Biochemist: This site on 50S ribosomal protein L18e, from the DPANN group, mixes greasy helical surface with lysines, serines and exposed backbone. How does one minibinder cover the hydrocarbon while satisfying the polar groups?

The target is: MNEISKTTLKKRSKNKTAPELVETISLALKNPAWLSVTKILSGPTRSFSAINLDNIDSKTKAGDTVLIPGKVLSKGELTKKLRIVALSFSEKVKEKVKESKSELVTILEEIKKNPKFEGIKLITNTK

The starting binder is: QSREEFIEELDEIIEYLEDMAEEYGEEDDRLYNALMSIINYLGSILIKEVIKLVLEMEEEENQ

Predicted starting complex, target first:
Amino acid sequence: MNEISKTTLKKRSKNKTAPELVETISLALKNPAWLSVTKILSGPTRSFSAINLDNIDSKTKAGDTVLIPGKVLSKGELTKKLRIVALSFSEKVKEKVKESKSELVTILEEIKKNPKFEGIKLITNTK
Amino acid sequence: QSREEFIEELDEIIEYLEDMAEEYGEEDDRLYNALMSIINYLGSILIKEVIKLVLEMEEEENQ
């Protein structure tokens, strides 16, 4: 049964990220090497990570490919060129990384090109 | 579906909180950290619900 409420229709016109998240999780569950990322994302409440640029910068070395099991927010600065993998990035992050020439990749994109999860450093709030 | 609607609404709430953290938390570290804690908690709930949805969809396909 379709929901036809005006609120539901308005939300559907804005909900481009939810289908991508469903696809991301579906693909991650099908790839054994990525199951650990799915467990981290769904684990205890402190496992999902919304992390700012300062925290990423302090935990990385130039040239690192890093995975954030969550979202990246714009507070702080990146002082080095990184390849950052996350579920999503704020619009301010996308603007800031142009300056540092860092690369932003969604987890969905990374699973497709790196199904074996090779060469990625995992960063969480608890590490 | 009720689960799919919950996922979409929760995702929108999380996005709003992210905007608040970036807009109002820049010069207030305590507010920023509080908002980040809430975002992290709700994000975990969001992902759990998405996993449930994916597993339900796969189970329907395997009937």

Structural biologist: We can compare swaps in the binder, judging each candidate against the best design so far. All structures and outcomes here are computed, not measured.

Biochemist: What do Glu8→Ala and Ser44→His do?

Structural biologist: Predicted affinity holds about level, so the starting design stays. Position 8 only grazes the target either way. His44 gives up serine's hydrogen bond to the backbone of target Thr45, suggesting that bond is dispensable.

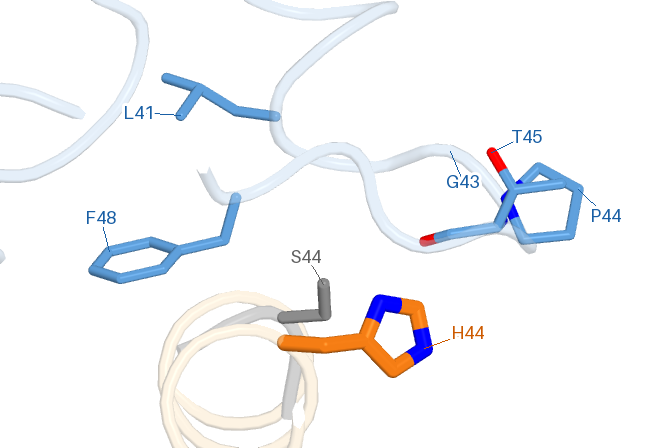
Ser44→His near target Pro44, Thr45 and Phe48, with the old side chain gray, the new orange and target residues blue. Here and below, any dashes link polar atoms that lie close in one sampled model; the text counts only contacts that most of the models share.

Biochemist: And Tyr32→Asn with Ser44→Gly?

Structural biologist: Predicted affinity rises, and both carry forward. On the binder's second helix, Tyr32 rests against target Asn52 and Lys75; asparagine keeps the lysine contact and hydrogen-bonds to Asn52. Gly44 just brushes target Phe48. The new polar pairing may help, though either swap could be responsible.

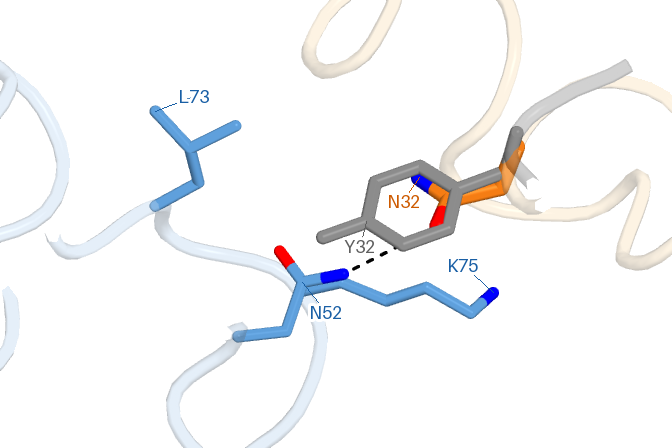
Tyr32→Asn beside target Asn52, Leu73 and Lys75.

Biochemist: Further along that helix, Val54→Ala and Glu58→Arg?

Structural biologist: Predicted affinity hardly moves, and neither is kept. Ala54 loses target Val22 but still reaches Ile25 and Ser26, while position 58 stays peripheral with either charge.

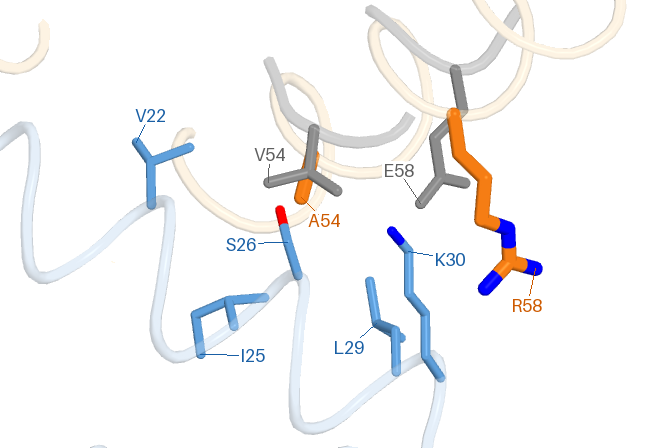
Val54→Ala and Glu58→Arg near target Val22, Ile25, Ser26 and Leu29.

Biochemist: What about Glu26→Phe and Gly44→Pro?

Structural biologist: Predicted affinity falls sharply. The binder's loop residue Glu26 has a backbone hydrogen bond to target Lys75, but this candidate cannot be placed reliably, so its contacts are unknown. Proline may disrupt the second helix, since it lacks a backbone NH.

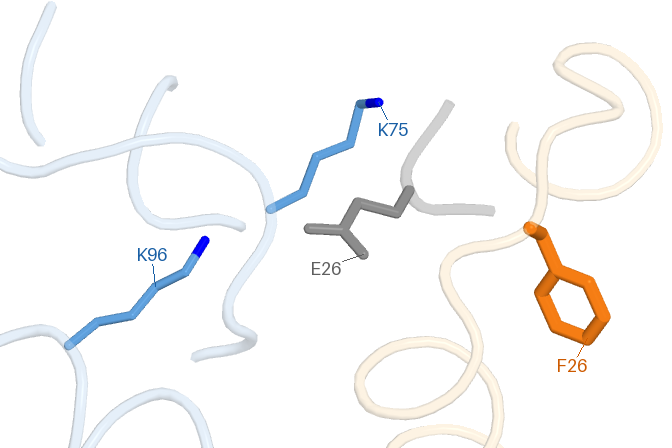
Glu26→Phe, overlaid on the earlier design's pose, near target Lys75 and Lys96.

Biochemist: How do Ile47→Leu and Lys48→Thr fare?

Structural biologist: They leave predicted affinity about the same and are set aside. Leu47 keeps target Leu41 and Phe48 and adds Leu21, so this greasy patch seems to accept either isomer. Thr48 loses only glancing contacts.

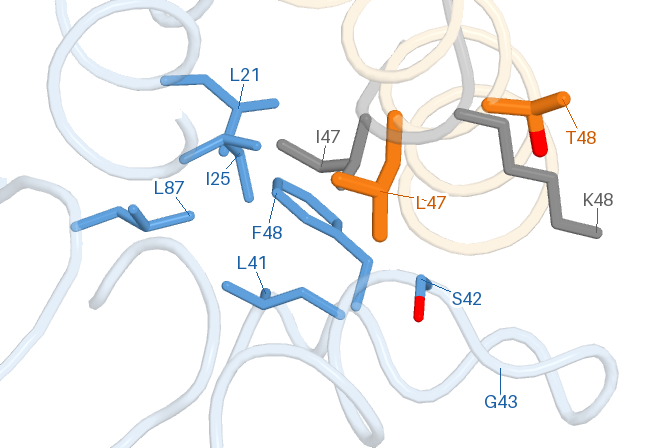
Ile47→Leu and Lys48→Thr near target Leu21, Leu41 and Phe48.

Biochemist: Suppose two side chains shrink, with Glu22→Asp and Val50→Ala?

Structural biologist: Predicted affinity rises, making this the best design so far. Asp22, on the first helix, preserves the hydrogen bonds to target Ser74 and Ser90 and adds a backbone bond to Lys92. Binder Ala50 keeps target Leu21 while releasing Val22 and Ile25, and binder Ile51 now meets that isoleucine. Shorter side chains may seat the helices better, but their contributions cannot be separated.

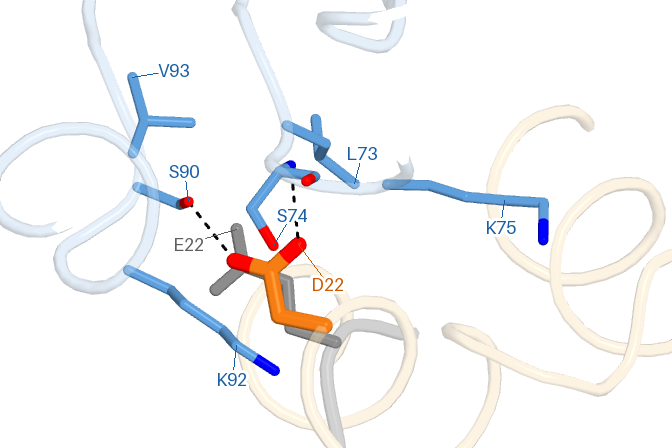
Glu22→Asp among target Ser74, Ser90 and Lys92.

Biochemist: Then Ile14→Leu with Ala50→Thr?

Structural biologist: Here predicted affinity falls. Leu14 still touches target Lys71, and Thr50 regains valine's contacts with target Val22 and Ile25. Meanwhile, binder Ile7 loses target Ala18, and binder Glu8 loses target Thr17. Perhaps a branched residue at 50 props the binder away.

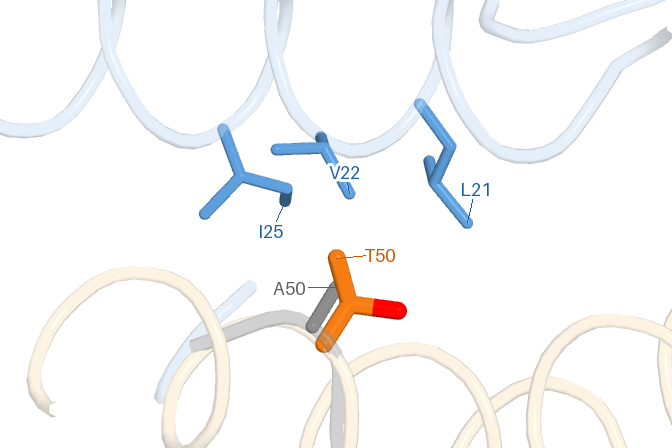
Ala50→Thr facing target Leu21, Val22 and Ile25.

Biochemist: What happens with Glu26→Tyr and Leu46→Ile?

Structural biologist: Predicted affinity falls. Tyr26 replaces a salt bridge to target Lys96 with hydrogen bonds to Lys96 and Glu77, and removes a like-charge approach to the latter. Ile46 scarcely reaches target Leu21, where leucine fits. The lost charge pair or the looser packing could outweigh the gains.

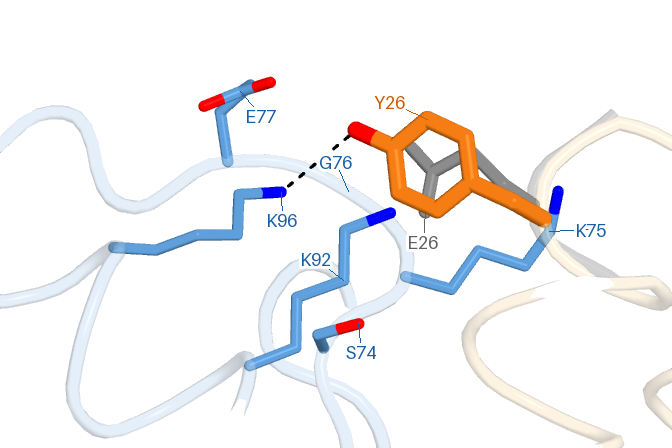
Glu26→Tyr near target Lys75, Glu77 and Lys96.

Biochemist: And Asp22→Tyr with Gly43→Ile?

Structural biologist: There is a large fall in predicted affinity. Tyr22 leans on target Lys92 but forfeits the hydrogen bonds to Ser74 and Ser90, which likely suit a compact carboxylate. Ile43 meets target Lys71 where glycine merely skims Phe48, so its bulk may also interfere.

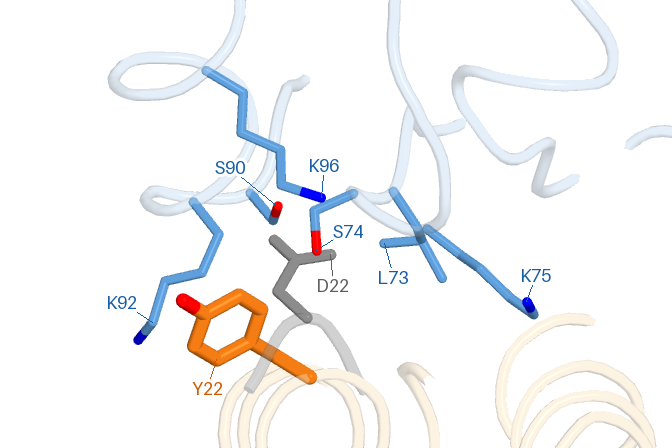
Asp22→Tyr beside target Ser74, Ser90 and Lys92.

Biochemist: What of Asp11→His and Glu27→Pro?

Structural biologist: Predicted affinity falls steeply. Asp11 hydrogen-bonds to target Thr17 and forms a salt bridge with Lys71; histidine does neither, resting on target Ala18. That may loosen the first helix's grip. Position 27 has little contact to lose, though proline could reshape its loop.

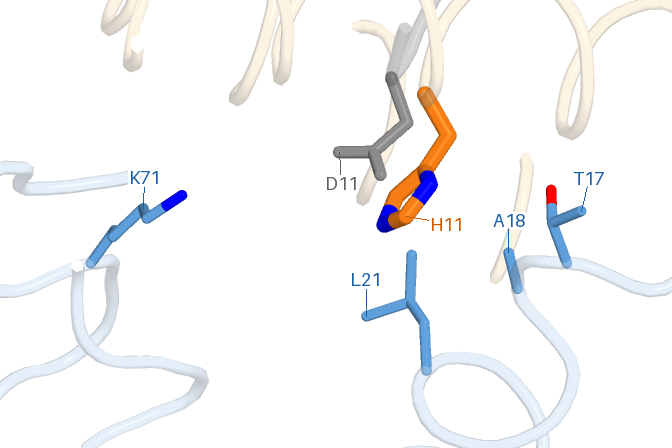
Asp11→His near target Thr17, Ala18 and Lys71.

Biochemist: How about Ile14→Gln and Ile39→Met?

Structural biologist: Predicted affinity falls, and the binder shifts. Gln14 largely withdraws from target Lys71, while Met39 extends beyond target Ala50 to Lys71 and Leu73. Binder Ile7 and Glu8 again lose contacts around target Thr17 and Ala18, possibly the price of that shift.

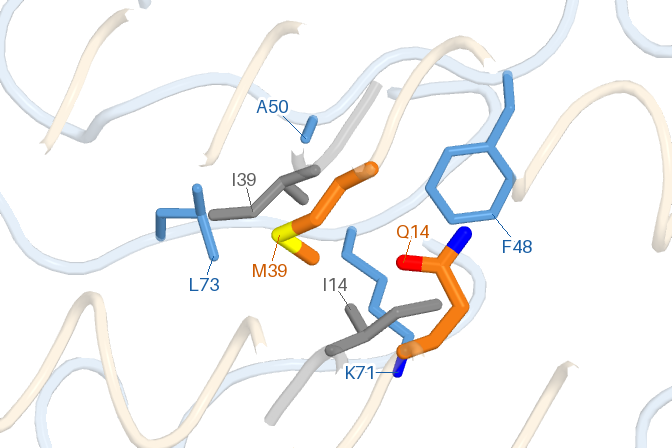
Ile39→Met and Ile14→Gln near target Phe48, Ala50, Lys71 and Leu73.

Biochemist: And Glu8→His with Ile39→Tyr?

Structural biologist: Predicted affinity falls a long way. In the best design so far, Glu8 hydrogen-bonds to the backbone of target Thr17 and Ala18; histidine loses both bonds. Tyr39 gains one to target Lys71, but binder Asp11 and Ile14 lose that lysine. Lost anchoring and crowding are both plausible causes.

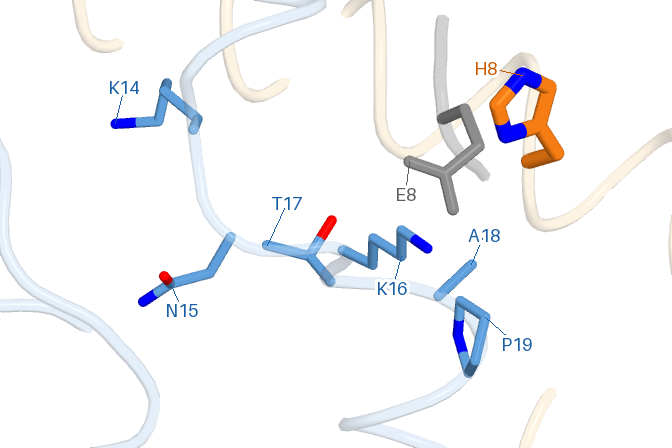
Glu8→His beside target Lys16, Thr17 and Ala18.

Biochemist: What do Gly43→Leu and Lys48→Ile give?

Structural biologist: A fall in predicted affinity. Both positions go from slight contact to packing, on target Lys71 and Arg46 respectively, yet binder Ile47 loses target Phe48 and binder Tyr41 loses target Thr45. Added bulk may displace its neighbors.

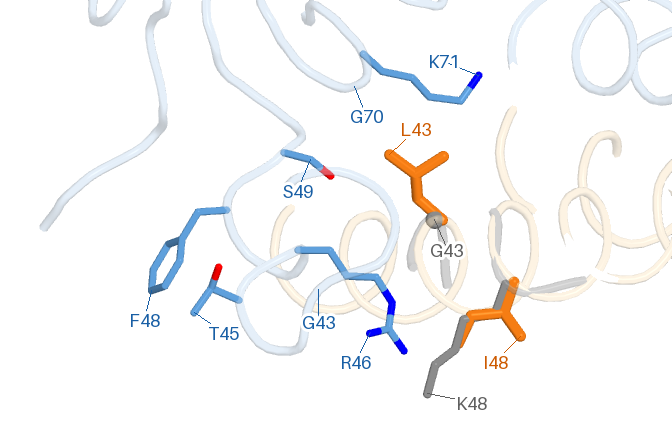
Gly43→Leu and Lys48→Ile near target Arg46, Phe48 and Lys71.

Biochemist: What about Asp22→His and Ile47→Lys?

Structural biologist: Predicted affinity falls sharply. His22 retains one hydrogen bond to target Ser74 but loses the rest of the network. Lys47 bonds to the backbone of target Ile40 while abandoning Phe48 and Leu87. A charge in that greasy patch is probably costly too.

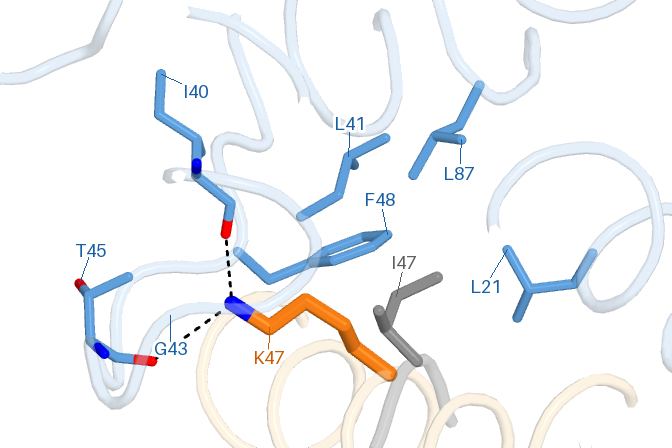
Ile47→Lys among target Ile40, Leu41, Phe48 and Leu87.

Biochemist: And Ser37→Glu with Val54→Ser?

Structural biologist: Predicted affinity is essentially unchanged, so neither stays. Position 37 has no lasting target contact either way. Ser54 keeps target Val22 and lets go of Ile25, apparently at little cost.

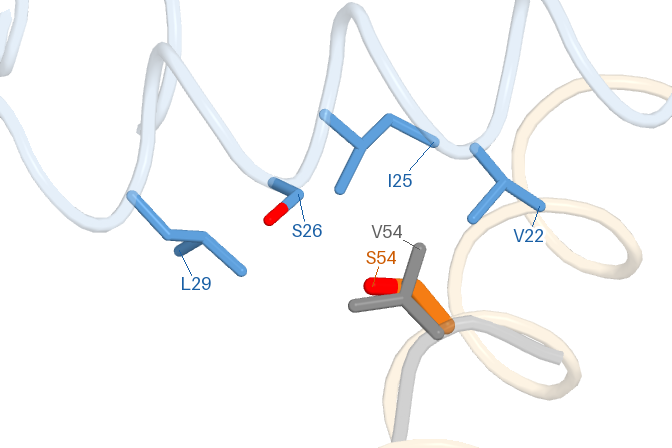
Val54→Ser near target Val22, Ile25 and Ser26.

Biochemist: How do Glu18→Ala and Val54→Glu fare?

Structural biologist: Predicted affinity rises, and both are kept. Binder Ala18 still touches target Lys71 but loses Leu73, and the salt bridges from binder positions 18 and 11 to that lysine disappear. Glu54 adds target Ser26 to Val22 and Ile25. These contacts don't readily explain the gain.

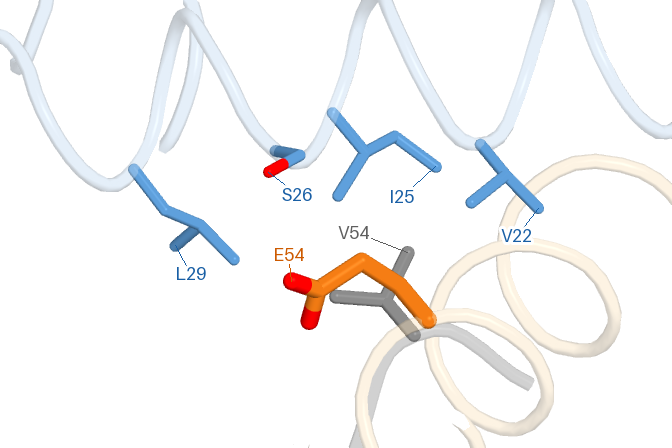
Val54→Glu near target Val22, Ile25 and Ser26.

Biochemist: What about Ile47→Leu, now with Glu58→Leu?

Structural biologist: Predicted affinity stays about level, and neither is adopted. Leu47 trades target Leu87 for Leu21 while holding Leu41 and Phe48, seemingly an even exchange. Position 58 remains off the interface.

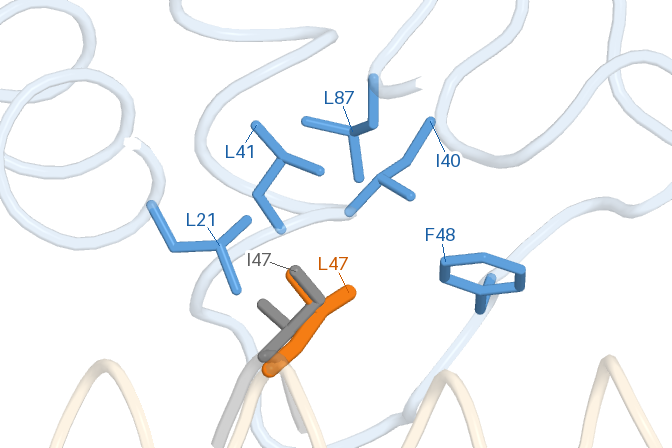
Ile47→Leu among target Leu21, Leu41, Phe48 and Leu87.

Biochemist: And Leu53→Phe with Glu54→Arg?

Structural biologist: No appreciable change in predicted affinity follows, so both are dropped. Phe53 reaches target Ala18 as well as Val22. Arg54 keeps target Val22, loses Ile25 and hydrogen-bonds to Ser26, suggesting negative charge is unnecessary there.

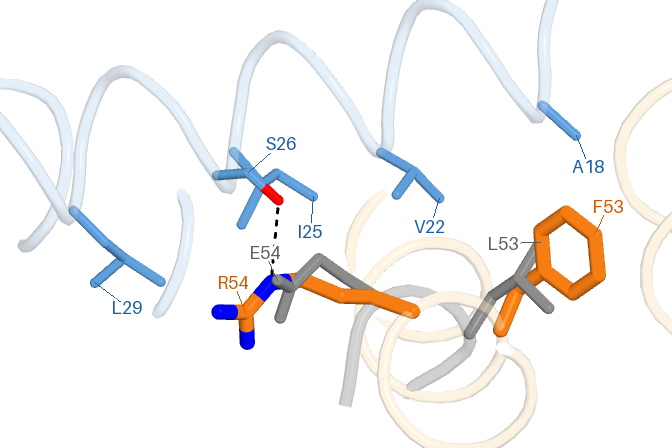
Glu54→Arg and Leu53→Phe near target Ala18, Val22 and Ser26.

Biochemist: Which design is best overall?

Structural biologist: The one carrying Glu18→Ala, Glu22→Asp, Tyr32→Asn, Ser44→Gly, Val50→Ala and Val54→Glu. Its predicted affinity is far above the starting design's, and its interface is modelled with confidence.

Its sequence is: QSREEFIEELDEIIEYLADMADEYGEEDDRLNNALMSIINYLGGILIKEAIKLELEMEEEENQ

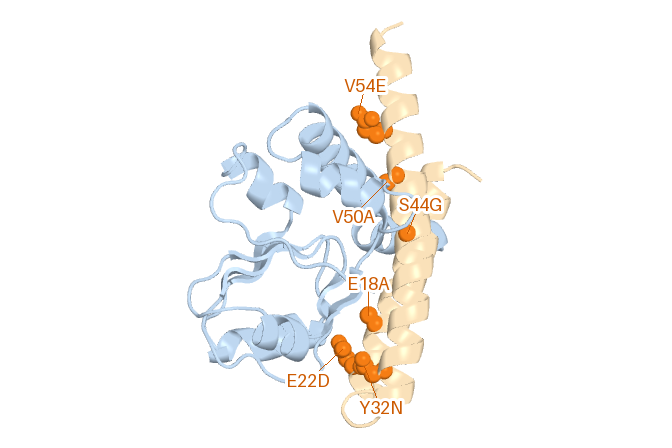
The final complex, with the target pale blue, the binder pale orange and side chains that differ from the start as orange spheres.

Biochemist: So what does this target want from a binder?

Structural biologist: The swaps come in pairs, so individual preferences are inferences. The predictions favor carboxylates at binder positions 8 and 11, bonding around target Thr17, and aspartate at 22, bonding to target Ser74 and Ser90. They also favor a design in which binder Glu26 and Asp29 pair with target Lys96 and Lys75, and binder Asn32 bonds to target Asn52.

For hydrophobic contact, they favor binder Met36 and Ile39 over target Ala50, binder Leu46 against target Leu21, and isoleucine or leucine at 47 against target Leu41 and Phe48. Small residues appear to suit binder positions 18, 43, 44 and 50, while 54 and 58 tolerate variety.

In the binder, the predictions argue against rings replacing the acidic anchors, extra bulk at 39 or 43, lysine at 47 and proline at 27 or 44. Several candidates gain a local contact while losing others and fall in predicted affinity, so judge each swap across the whole interface.